# Nanobody variants against an archaeal epimerase/dehydratase domain protein

The target is an NAD-dependent epimerase/dehydratase domain-containing protein from a Euryarchaeota archaeon.

Target sequence: MPRIIHIDGVVDEFRIALVDRLQRAGADLARDIAEADVTVGLGEGASGDIVVVPSDSPHGAAKLIVRVHDLIVPSGGGEWGTGILSGWVEGVKRGDIEDRPNNAKARHWVHVRDVVDALAILTMAEGDQIAKGTIDVCGRRAWAEQDVIEEIGLLWQRYLNAIHHSHTPESLSDVPSPVRASDVTHSNRPDLGPLHNALINASGEGWHPLVPMRTALMELIALSGG

Starting nanobody, numbered sequentially: EVQLVESGGGLVQAGGSLRLFCAASGFTFSEYFMAWLRQAPGKRREWVALILLYGYTKYADSVKDRFTISRDNAKNTVSLQMNSLKPEDTAIYFCARIDSNFNLLWGQGTQVTVSS

Predicted structure:
């Protein structure tokens, strides 16, 4: 019997990604909440068996609360907080960064694919594998804002070269990613232990985001205007 | 060795349809962005369509709503469905792989000719 899920919330790219992932996991969507095995509420103020909110946004009644921090939705995340990355991409393309980087500030960027994969596991869990309480979700690695902007700049130049040059590719293929350990020693990363343990209990695998930051930035660059 | 082999090109009447295929081998196909480009006689190579890892697509304005890019990760193929073809779509069409540094690899191409 397929697991029947009722989802409530604004229809945005995050919800679309989650619905797609649940259906690939074998779930059916309920039209009537009374038919659902699990109810999922998305966004500020939502209620349900599982509630997913951006960061520390308020939520209604829930058995499981999932707080998603530093989410990347390459096609546009709306209220899920990806506007700063899109702004940096636009600034790099114009040659002008309106939002100056805060070198002491780090974020734990996580791709929407990794988040909806985890949410599907948690939503499809049954019996003693059902998670309860509060779980924070973000990337494992700290990313200083300056390092991200520099990576966007590098990738933008490579994008331009790929579009405009069909015959000079060799010198850029060996340029190492500026993705390396940050000198920033202050990390405000939420405790990922509850997420890790819930995923082990539900699937046997812990929290191991798979989408590299570089891939996410490439998607942002490719999907942005022009 | 990495290979991209285009097929499905040919001669078609204006208003007709054609489907191009690209068979990929020698790399982990599901990990790369894929694209179609084209080059008309005497013109620069231009982007036609782009498909990312999770189904996101982007199209050149000149082909939007007429062309559809798709991928089949199980078969290591990319396809381009071309509808409502116009004489200005006449070109050699190339399949391209885009790696994590925006380096492109493309095949030999397949000729599409649209007669009026």
């Amino acid at each position: 019997m397929p697991r029947i899920i009722h989802i409530d919330g604004v229809v945005d790219e995050f919800r679309i990604a989650l619905v797609d992932r649940l259906q690939r996991a074998g779930a059916d969507l309920a039209r009537d909440i009374a038919e659902a095995d699990v109810t999922v509420g998305l966004g500020e103020g939502a209620s349900g068996d599982i509630v997913v909110v951006p960061s520390d946004s308020p939520h209604g009644a829930a058995k499981l609360i999932v707080r998603v921090h530093d989410l990347i939705v390459p096609s546009g995340g709306g209220e899920w907080g990806t506007g700063i990355l899109s702004g940096w991409v636009e600034g790099v393309k114009r040659g002008d960064i309106e939002d100056r980087p805060n070198n002491a500030k780090a974020r734990h960027w996580v791709h929407v694919r990794d988040v909806v994969d985890a949410l599907a596991i948690l939503t499809m869990a049954e019996g003693d594998q059902i998670a309860k309480g509060t779980i924070d979700v973000c990337g494992r690695r700290a990313w200083a804002e300056q390092d991200v902007i520099e990576e966007i700049g590098l990738l933008w130049q490579r994008y331009l070269n790929a579009i405009h040059h069909s015959h000079t590719p060799e010198s850029l293929s060996d340029v190492p990613s500026p993705v390396r350990a940050s000198d920033v020693t202050h990390s405000n990363r939420p405790d990922l232990g509850p997420l890790h343990n819930a995923l082990i209990n539900a699937s046997g695998e812990g929290w191991h985001p798979l989408v590299p930051m570089r891939t996410a930035l490439m998607e942002l660059i490719a999907l942005s205007g022009g | 060795e990495v290979q991209l082999v285009e097929s499905g090109g040919g001669l078609v009447q204006a208003g007709g349809s054609l489907r191009l295929f690209c068979a990929a081998s020698g790399f982990t196909f599901s990990e790369y962005f894929m694209a179609w480009l084209r080059q008309a006689p005497g013109k620069r190579r231009e982007w036609v369509a782009l498909i990312l890892l999770y189904g996101y697509t982007k199209y050149a304005d000149s082909v939007k709503d007429r062309f559809t890019i798709s991928r089949d990760n199980a078969k290591n193929t990319v396809s381009l469905q071309m509808n409502s073809l116009k004489p200005e779509d006449t070109a050699i069409y190339f399949c391209a792989r885009i790696d994590s540094n925006f380096n492109l690899l493309w095949g030999q191409g397949t000729q599409v000719t649209v007669s009026s």

All structures and binding effects described here are computed predictions, not measurements.

## 1. Positions 99 and 100

Should the binder carry D to G at position 99 and S to D at position 100, its predicted affinity rises. In CDR3, S100 only grazes the target, whereas D100 forms a salt bridge with target R214. Position 99 just brushes target M218 either way. The charge pair is a plausible cause, though the changes are not tested separately. Both are kept.

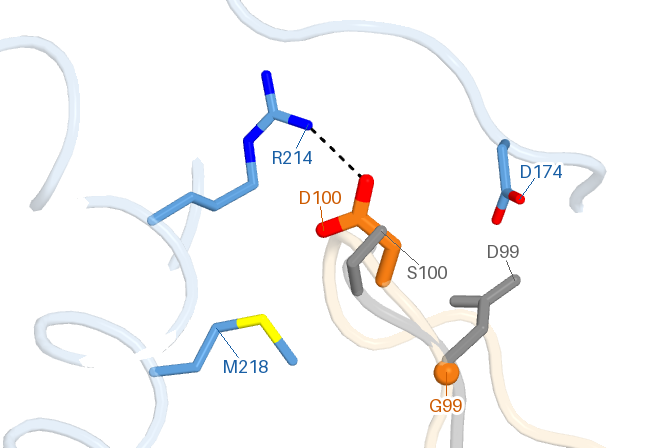
S to D at position 100 and D to G at position 99 near target R214 and M218, with old side chains gray, new ones orange and target residues blue. Dashes in these pictures mark polar contacts in a single prediction; the description keeps to bonds found in a majority of the models.

## 2. Positions 54 and 105

With Y to R at position 54 and L to F at position 105, predicted affinity falls. Binder Y54, in CDR2, rests against target H111 and R113. Arginine still touches R113 but brings positive charge close to it and to target R24, which probably causes repulsion. Binder F105 also loses the leucine's contact with target P169. Neither change is kept.

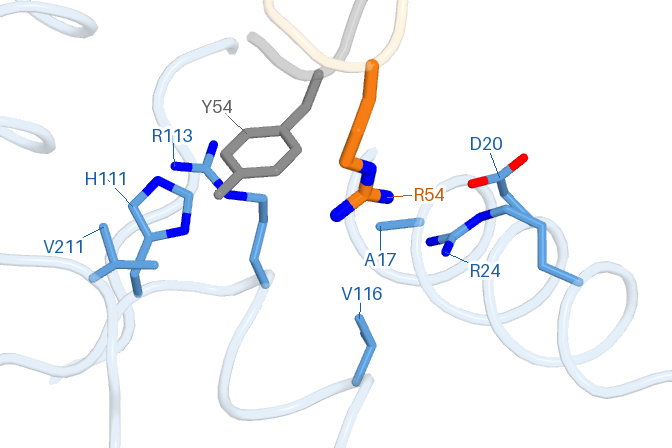
Y to R at position 54, with target R24, H111 and R113.

## 3. Positions 50 and 54

The variant with L to Y at position 50 and Y to N at position 54 should bind more tightly than the best design so far. Binder L50 lies against target A222. Tyrosine reaches further, adding packing with target Y159 and I163 and hydrogen bonds to Y159 and the A222 backbone. Binder N54 makes no lasting contact, so Y50 is the likelier contributor, although the binder also shifts on the target. Both changes carry forward.

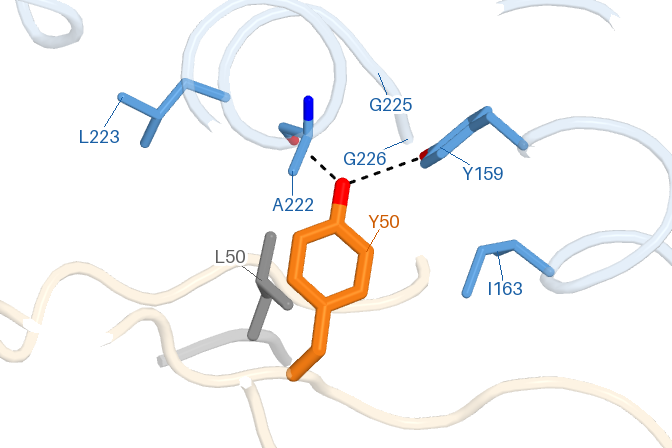
L to Y at position 50, with target Y159, I163 and A222.

## 4. Positions 33, 50 and 56

If F to G at position 33, Y to Q at position 50 and Y to L at position 56 are introduced, predicted binding weakens sharply. No reliable placement emerges. The original rings cover target M218 and E219 (binder F33), Y159, I163 and A222 (binder Y50), and S75 and L223 (binder Y56). Losing so much aromatic surface is probably costly.

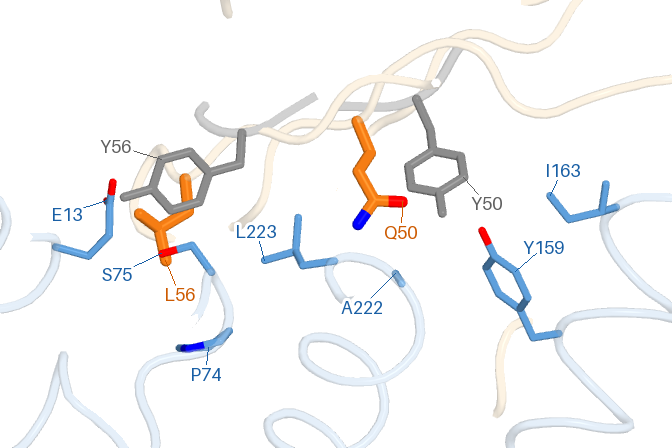
Y to Q at position 50 and Y to L at position 56, with target Y159, A222 and L223.

## 5. Positions 33, 100 and 101

F to Y at position 33, D to F at position 100 and N to W at position 101 likely disfavor complex formation strongly. The binding mode becomes uncertain. Phenylalanine cannot replace the salt bridge to target R214, and tryptophan may be too bulky where binder N101 lies against target R158 and hydrogen-bonds to R214.

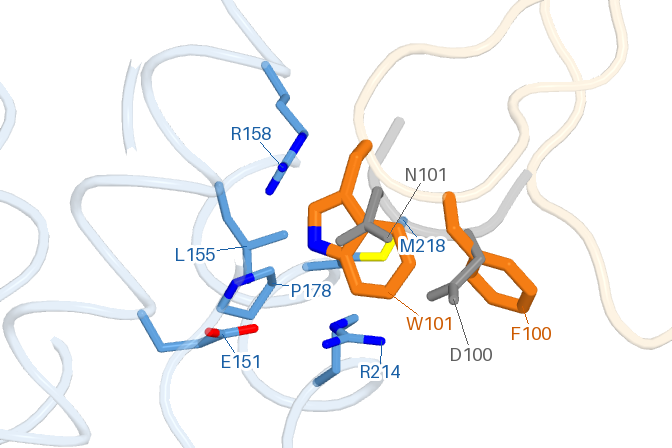
N to W at position 101 and D to F at position 100, laid onto the earlier pose, with target R158 and R214.

## 6. Positions 33 and 102

After F to W at position 33 and F to Y at position 102, the binder shows a large predicted loss in affinity. Binder F102 sits among target L155, R158, Y159, M218 and I221, a mostly hydrophobic patch, and binder F33 also touches M218. Both replacements are larger, but without a dependable model of the complex, the cause stays unclear.

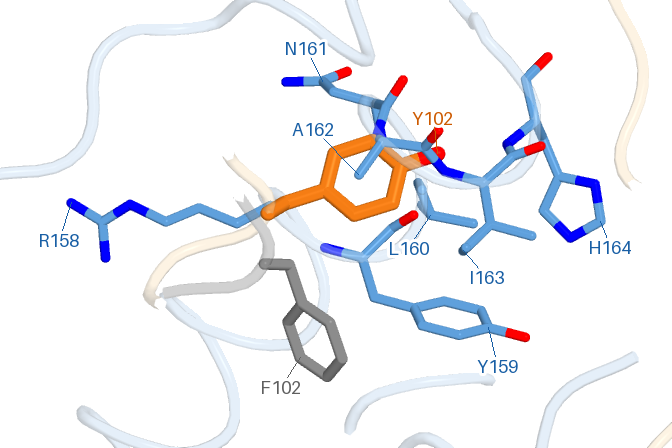
F to Y at position 102, laid onto the earlier pose, with target R158, Y159 and A162.

## 7. Positions 99 and 102

Should the binder carry G to D at position 99 and F to Y at position 102, its predicted affinity drops steeply. Binder Y102 keeps most of the phenylalanine's packing, losing target R158 but hydrogen-bonding to the target A222 backbone. D99 only brushes target M218, and binder W47 and Y50 lose some packing. These modest differences do not explain so large a drop.

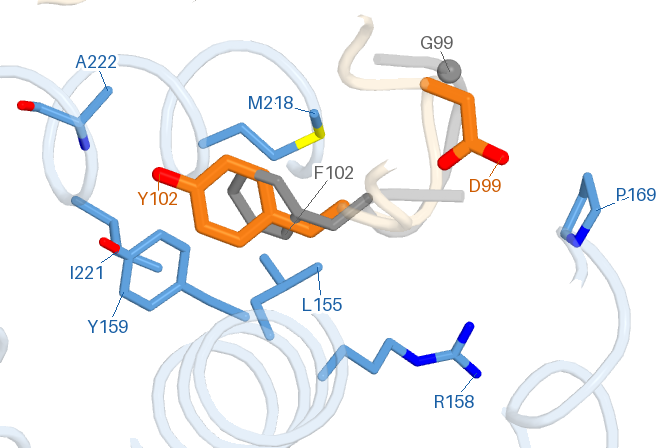
F to Y at position 102 and G to D at position 99, with target Y159, M218 and A222.

## 8. Positions 58 and 100

With K to T at position 58 and D to F at position 100, predicted affinity falls a long way. The binder finds no convincing position. Its long K58 side chain hydrogen-bonds to the backbone of target L223 and G225, which threonine is probably too short to reach. The salt bridge to target R214 is sacrificed too.

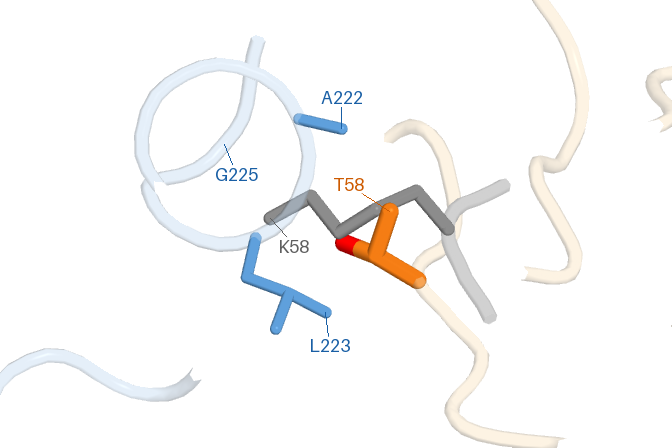
K to T at position 58, with target A222, L223 and G225.

## 9. Positions 52 and 102

The variant with L to F at position 52 and F to Y at position 102 should bind much less tightly than the best design so far. Binder L52 fits against target E219, A222 and L223, where a rigid ring may be awkward. The modelled arrangement is too uncertain to separate that from the added hydroxyl at 102.

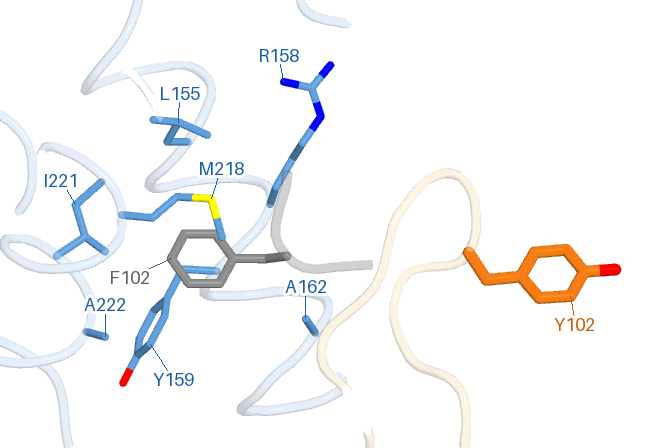
F to Y at position 102, laid onto the earlier pose, with target L155, Y159 and M218.

## 10. Positions 52 and 101

If L to A at position 52 and N to Y at position 101 are introduced, predicted binding weakens greatly. No trustworthy complex results. Alanine would give up much of the leucine's packing around target L223, while tyrosine replaces a compact hydrogen-bonding partner of target R214 with a bulky ring.

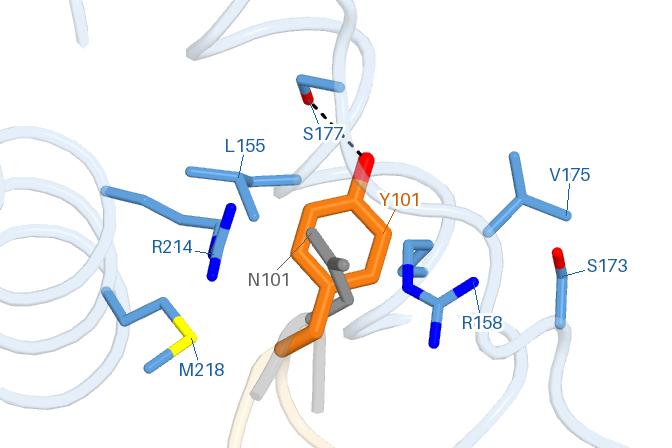
N to Y at position 101, with target L155, R158 and R214.

## 11. Positions 56 and 104

Y to Q at position 56 and L to Y at position 104 likely disfavor complex formation by a wide margin. The binder's placement is unresolved. Its Y56 hydrogen-bonds to target E13 and S75 while lying against L223, a double role glutamine may not fill. Tyrosine could also crowd the spot where binder L104 meets target A162.

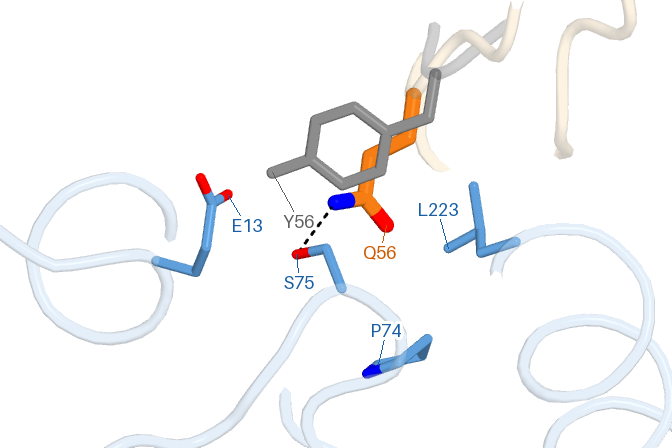
Y to Q at position 56, with target E13, S75 and L223.

## 12. Positions 33, 52 and 101

After F to Y at position 33, L to I at position 52 and N to K at position 101, predicted affinity is far below that of the best design so far. The model settles on no clear arrangement. The first two changes subtly reshape the surface facing target E219. Lysine is the more obvious suspect, since it would put positive charge beside target R158 and R214.

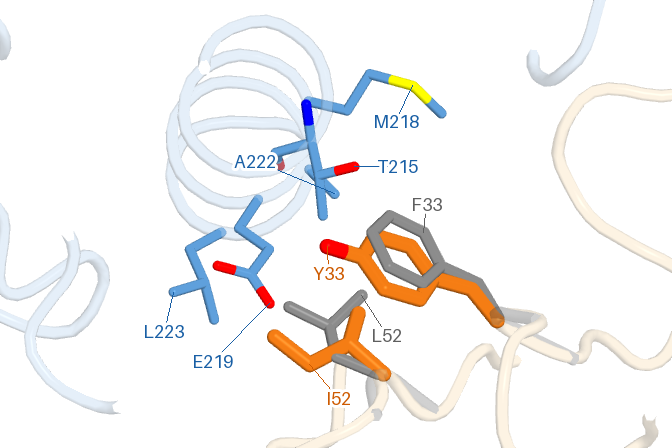
F to Y at position 33 and L to I at position 52, laid onto the earlier pose, with target M218, E219 and L223.

## 13. Positions 50 and 98

Should the binder carry Y to F at position 50 and I to F at position 98, its predicted affinity falls sharply. F50 lacks the hydroxyl that bonds to target Y159 and the A222 backbone. F98 adds bulk where isoleucine only skims target I163. With no credible placement, either could be responsible.

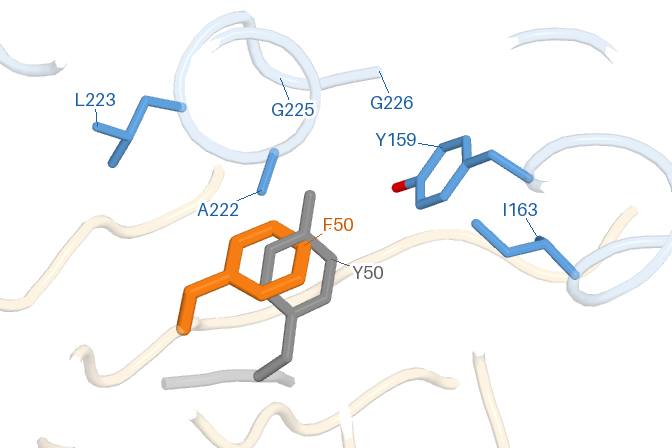
Y to F at position 50, with target Y159, I163 and A222.

## 14. Positions 50 and 104

With Y to L at position 50 and L to E at position 104, predicted affinity falls heavily. Binder L50 scarcely reaches target A222 and loses the tyrosine's hydrogen bonds. Binder E104 stays against target A162 and gains a hydrogen bond to target H165. That apparently does not compensate, and burying a charge may carry its own cost.

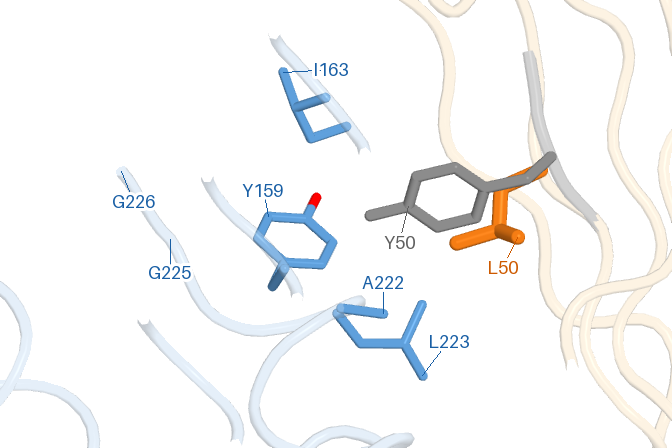
Y to L at position 50, with target Y159, I163 and A222.

## 15. Positions 33 and 101

The variant with F to I at position 33 and N to D at position 101 should bind far less tightly than the best design so far. Aspartate looks complementary to target R158 and R214, yet no reliable complex forms. Isoleucine may cover target M218 and E219 less well than a ring does, or a second acid beside binder D100 may be unfavorable.

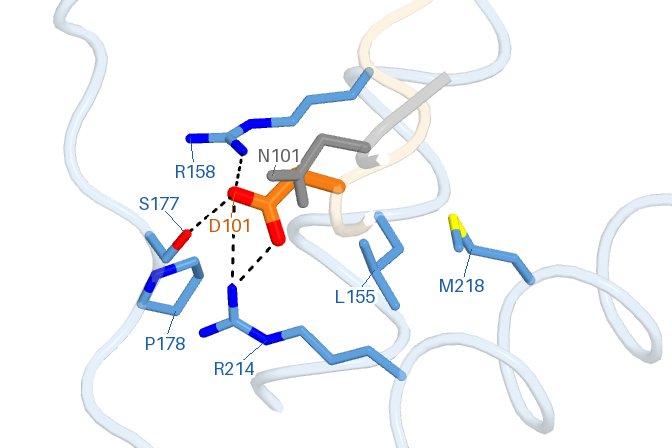
N to D at position 101, with target R158 and R214.

## 16. Positions 33, 54 and 102

If F to W at position 33, N to Y at position 54 and F to Y at position 102 are introduced, predicted binding improves. The binder shifts, with W33 still against target M218 and E219. Binder Y102 loses target I221 but hydrogen-bonds to the M218 backbone, and Y54 regains contact with target R113.

Variant 6 differs only in having N54, so restoring Y54 is what turns this combination around, perhaps by steadying the binder's edge. Whether W33 or Y102 individually helps is unknown. All three changes are kept.

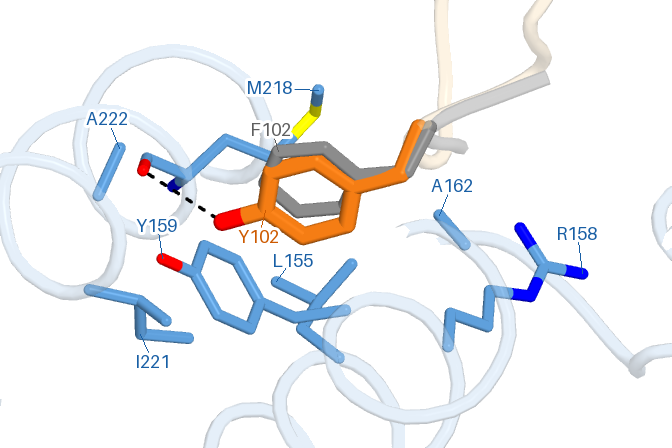
F to Y at position 102, with target L155, R158, Y159 and M218.

## 17. Positions 56, 102 and 105

Y to R at position 56, Y to A at position 102 and L to F at position 105 likely disfavor complex formation severely. No dependable binding mode remains. Alanine would vacate the patch around target L155, Y159 and M218. Arginine could pair with target E13 but may not reproduce the ring's packing against target P74 and L223. Binder L105 hardly touches target P169, so its replacement is harder to interpret.

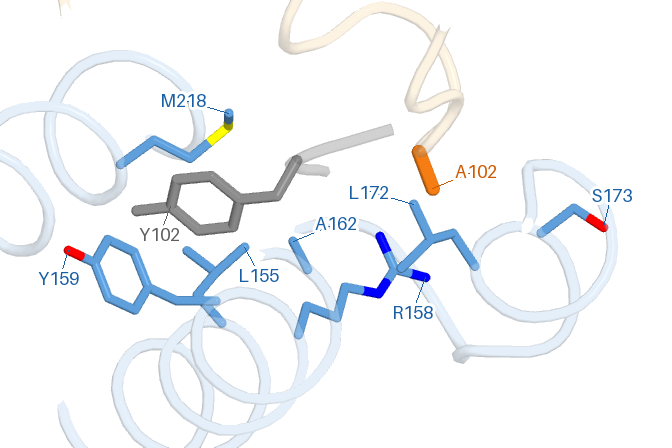
Y to A at position 102, laid onto the earlier pose, with target L155, Y159 and M218.

## What this target wants

Variant 16 is the best design overall, with a confidently modelled interface and far better predicted binding than the start. It differs from the start by W33, Y50, G99, D100 and Y102.

Final sequence: EVQLVESGGGLVQAGGSLRLFCAASGFTFSEYWMAWLRQAPGKRREWVAYILLYGYTKYADSVKDRFTISRDNAKNTVSLQMNSLKPEDTAIYFCARIGDNYNLLWGQGTQVTVSS

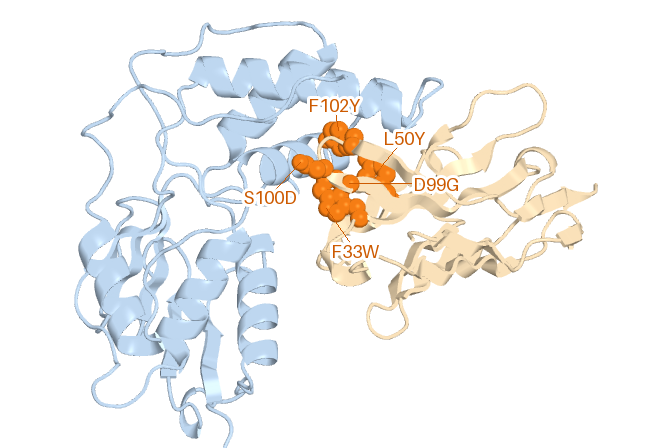
The final complex, with the target pale blue, the binder pale orange and side chains that differ from the start as orange spheres.

The predictions favor aromatic coverage of the target's helical surface around Y159, M218 and A222. On the binder, that means F or Y at 102, F or W at 33, and a tyrosine at 50 that both packs and hydrogen-bonds. Binder L52 and L104 supply aliphatic packing against target L223 and A162.

Around that core, they favor binder D100 opposite target R214, a compact neutral N101, Y56 near target E13, and K58 reaching the target backbone. Y54 against target R113 matters when W33 and Y102 are present together.

They disfavor positive charge near the target's arginines, bulky rings at binder positions 100 and 101, and stripping away the central aromatics. Every variant combines changes, so most of these preferences are inferences, and a change that fares poorly in one combination can be accommodated in another.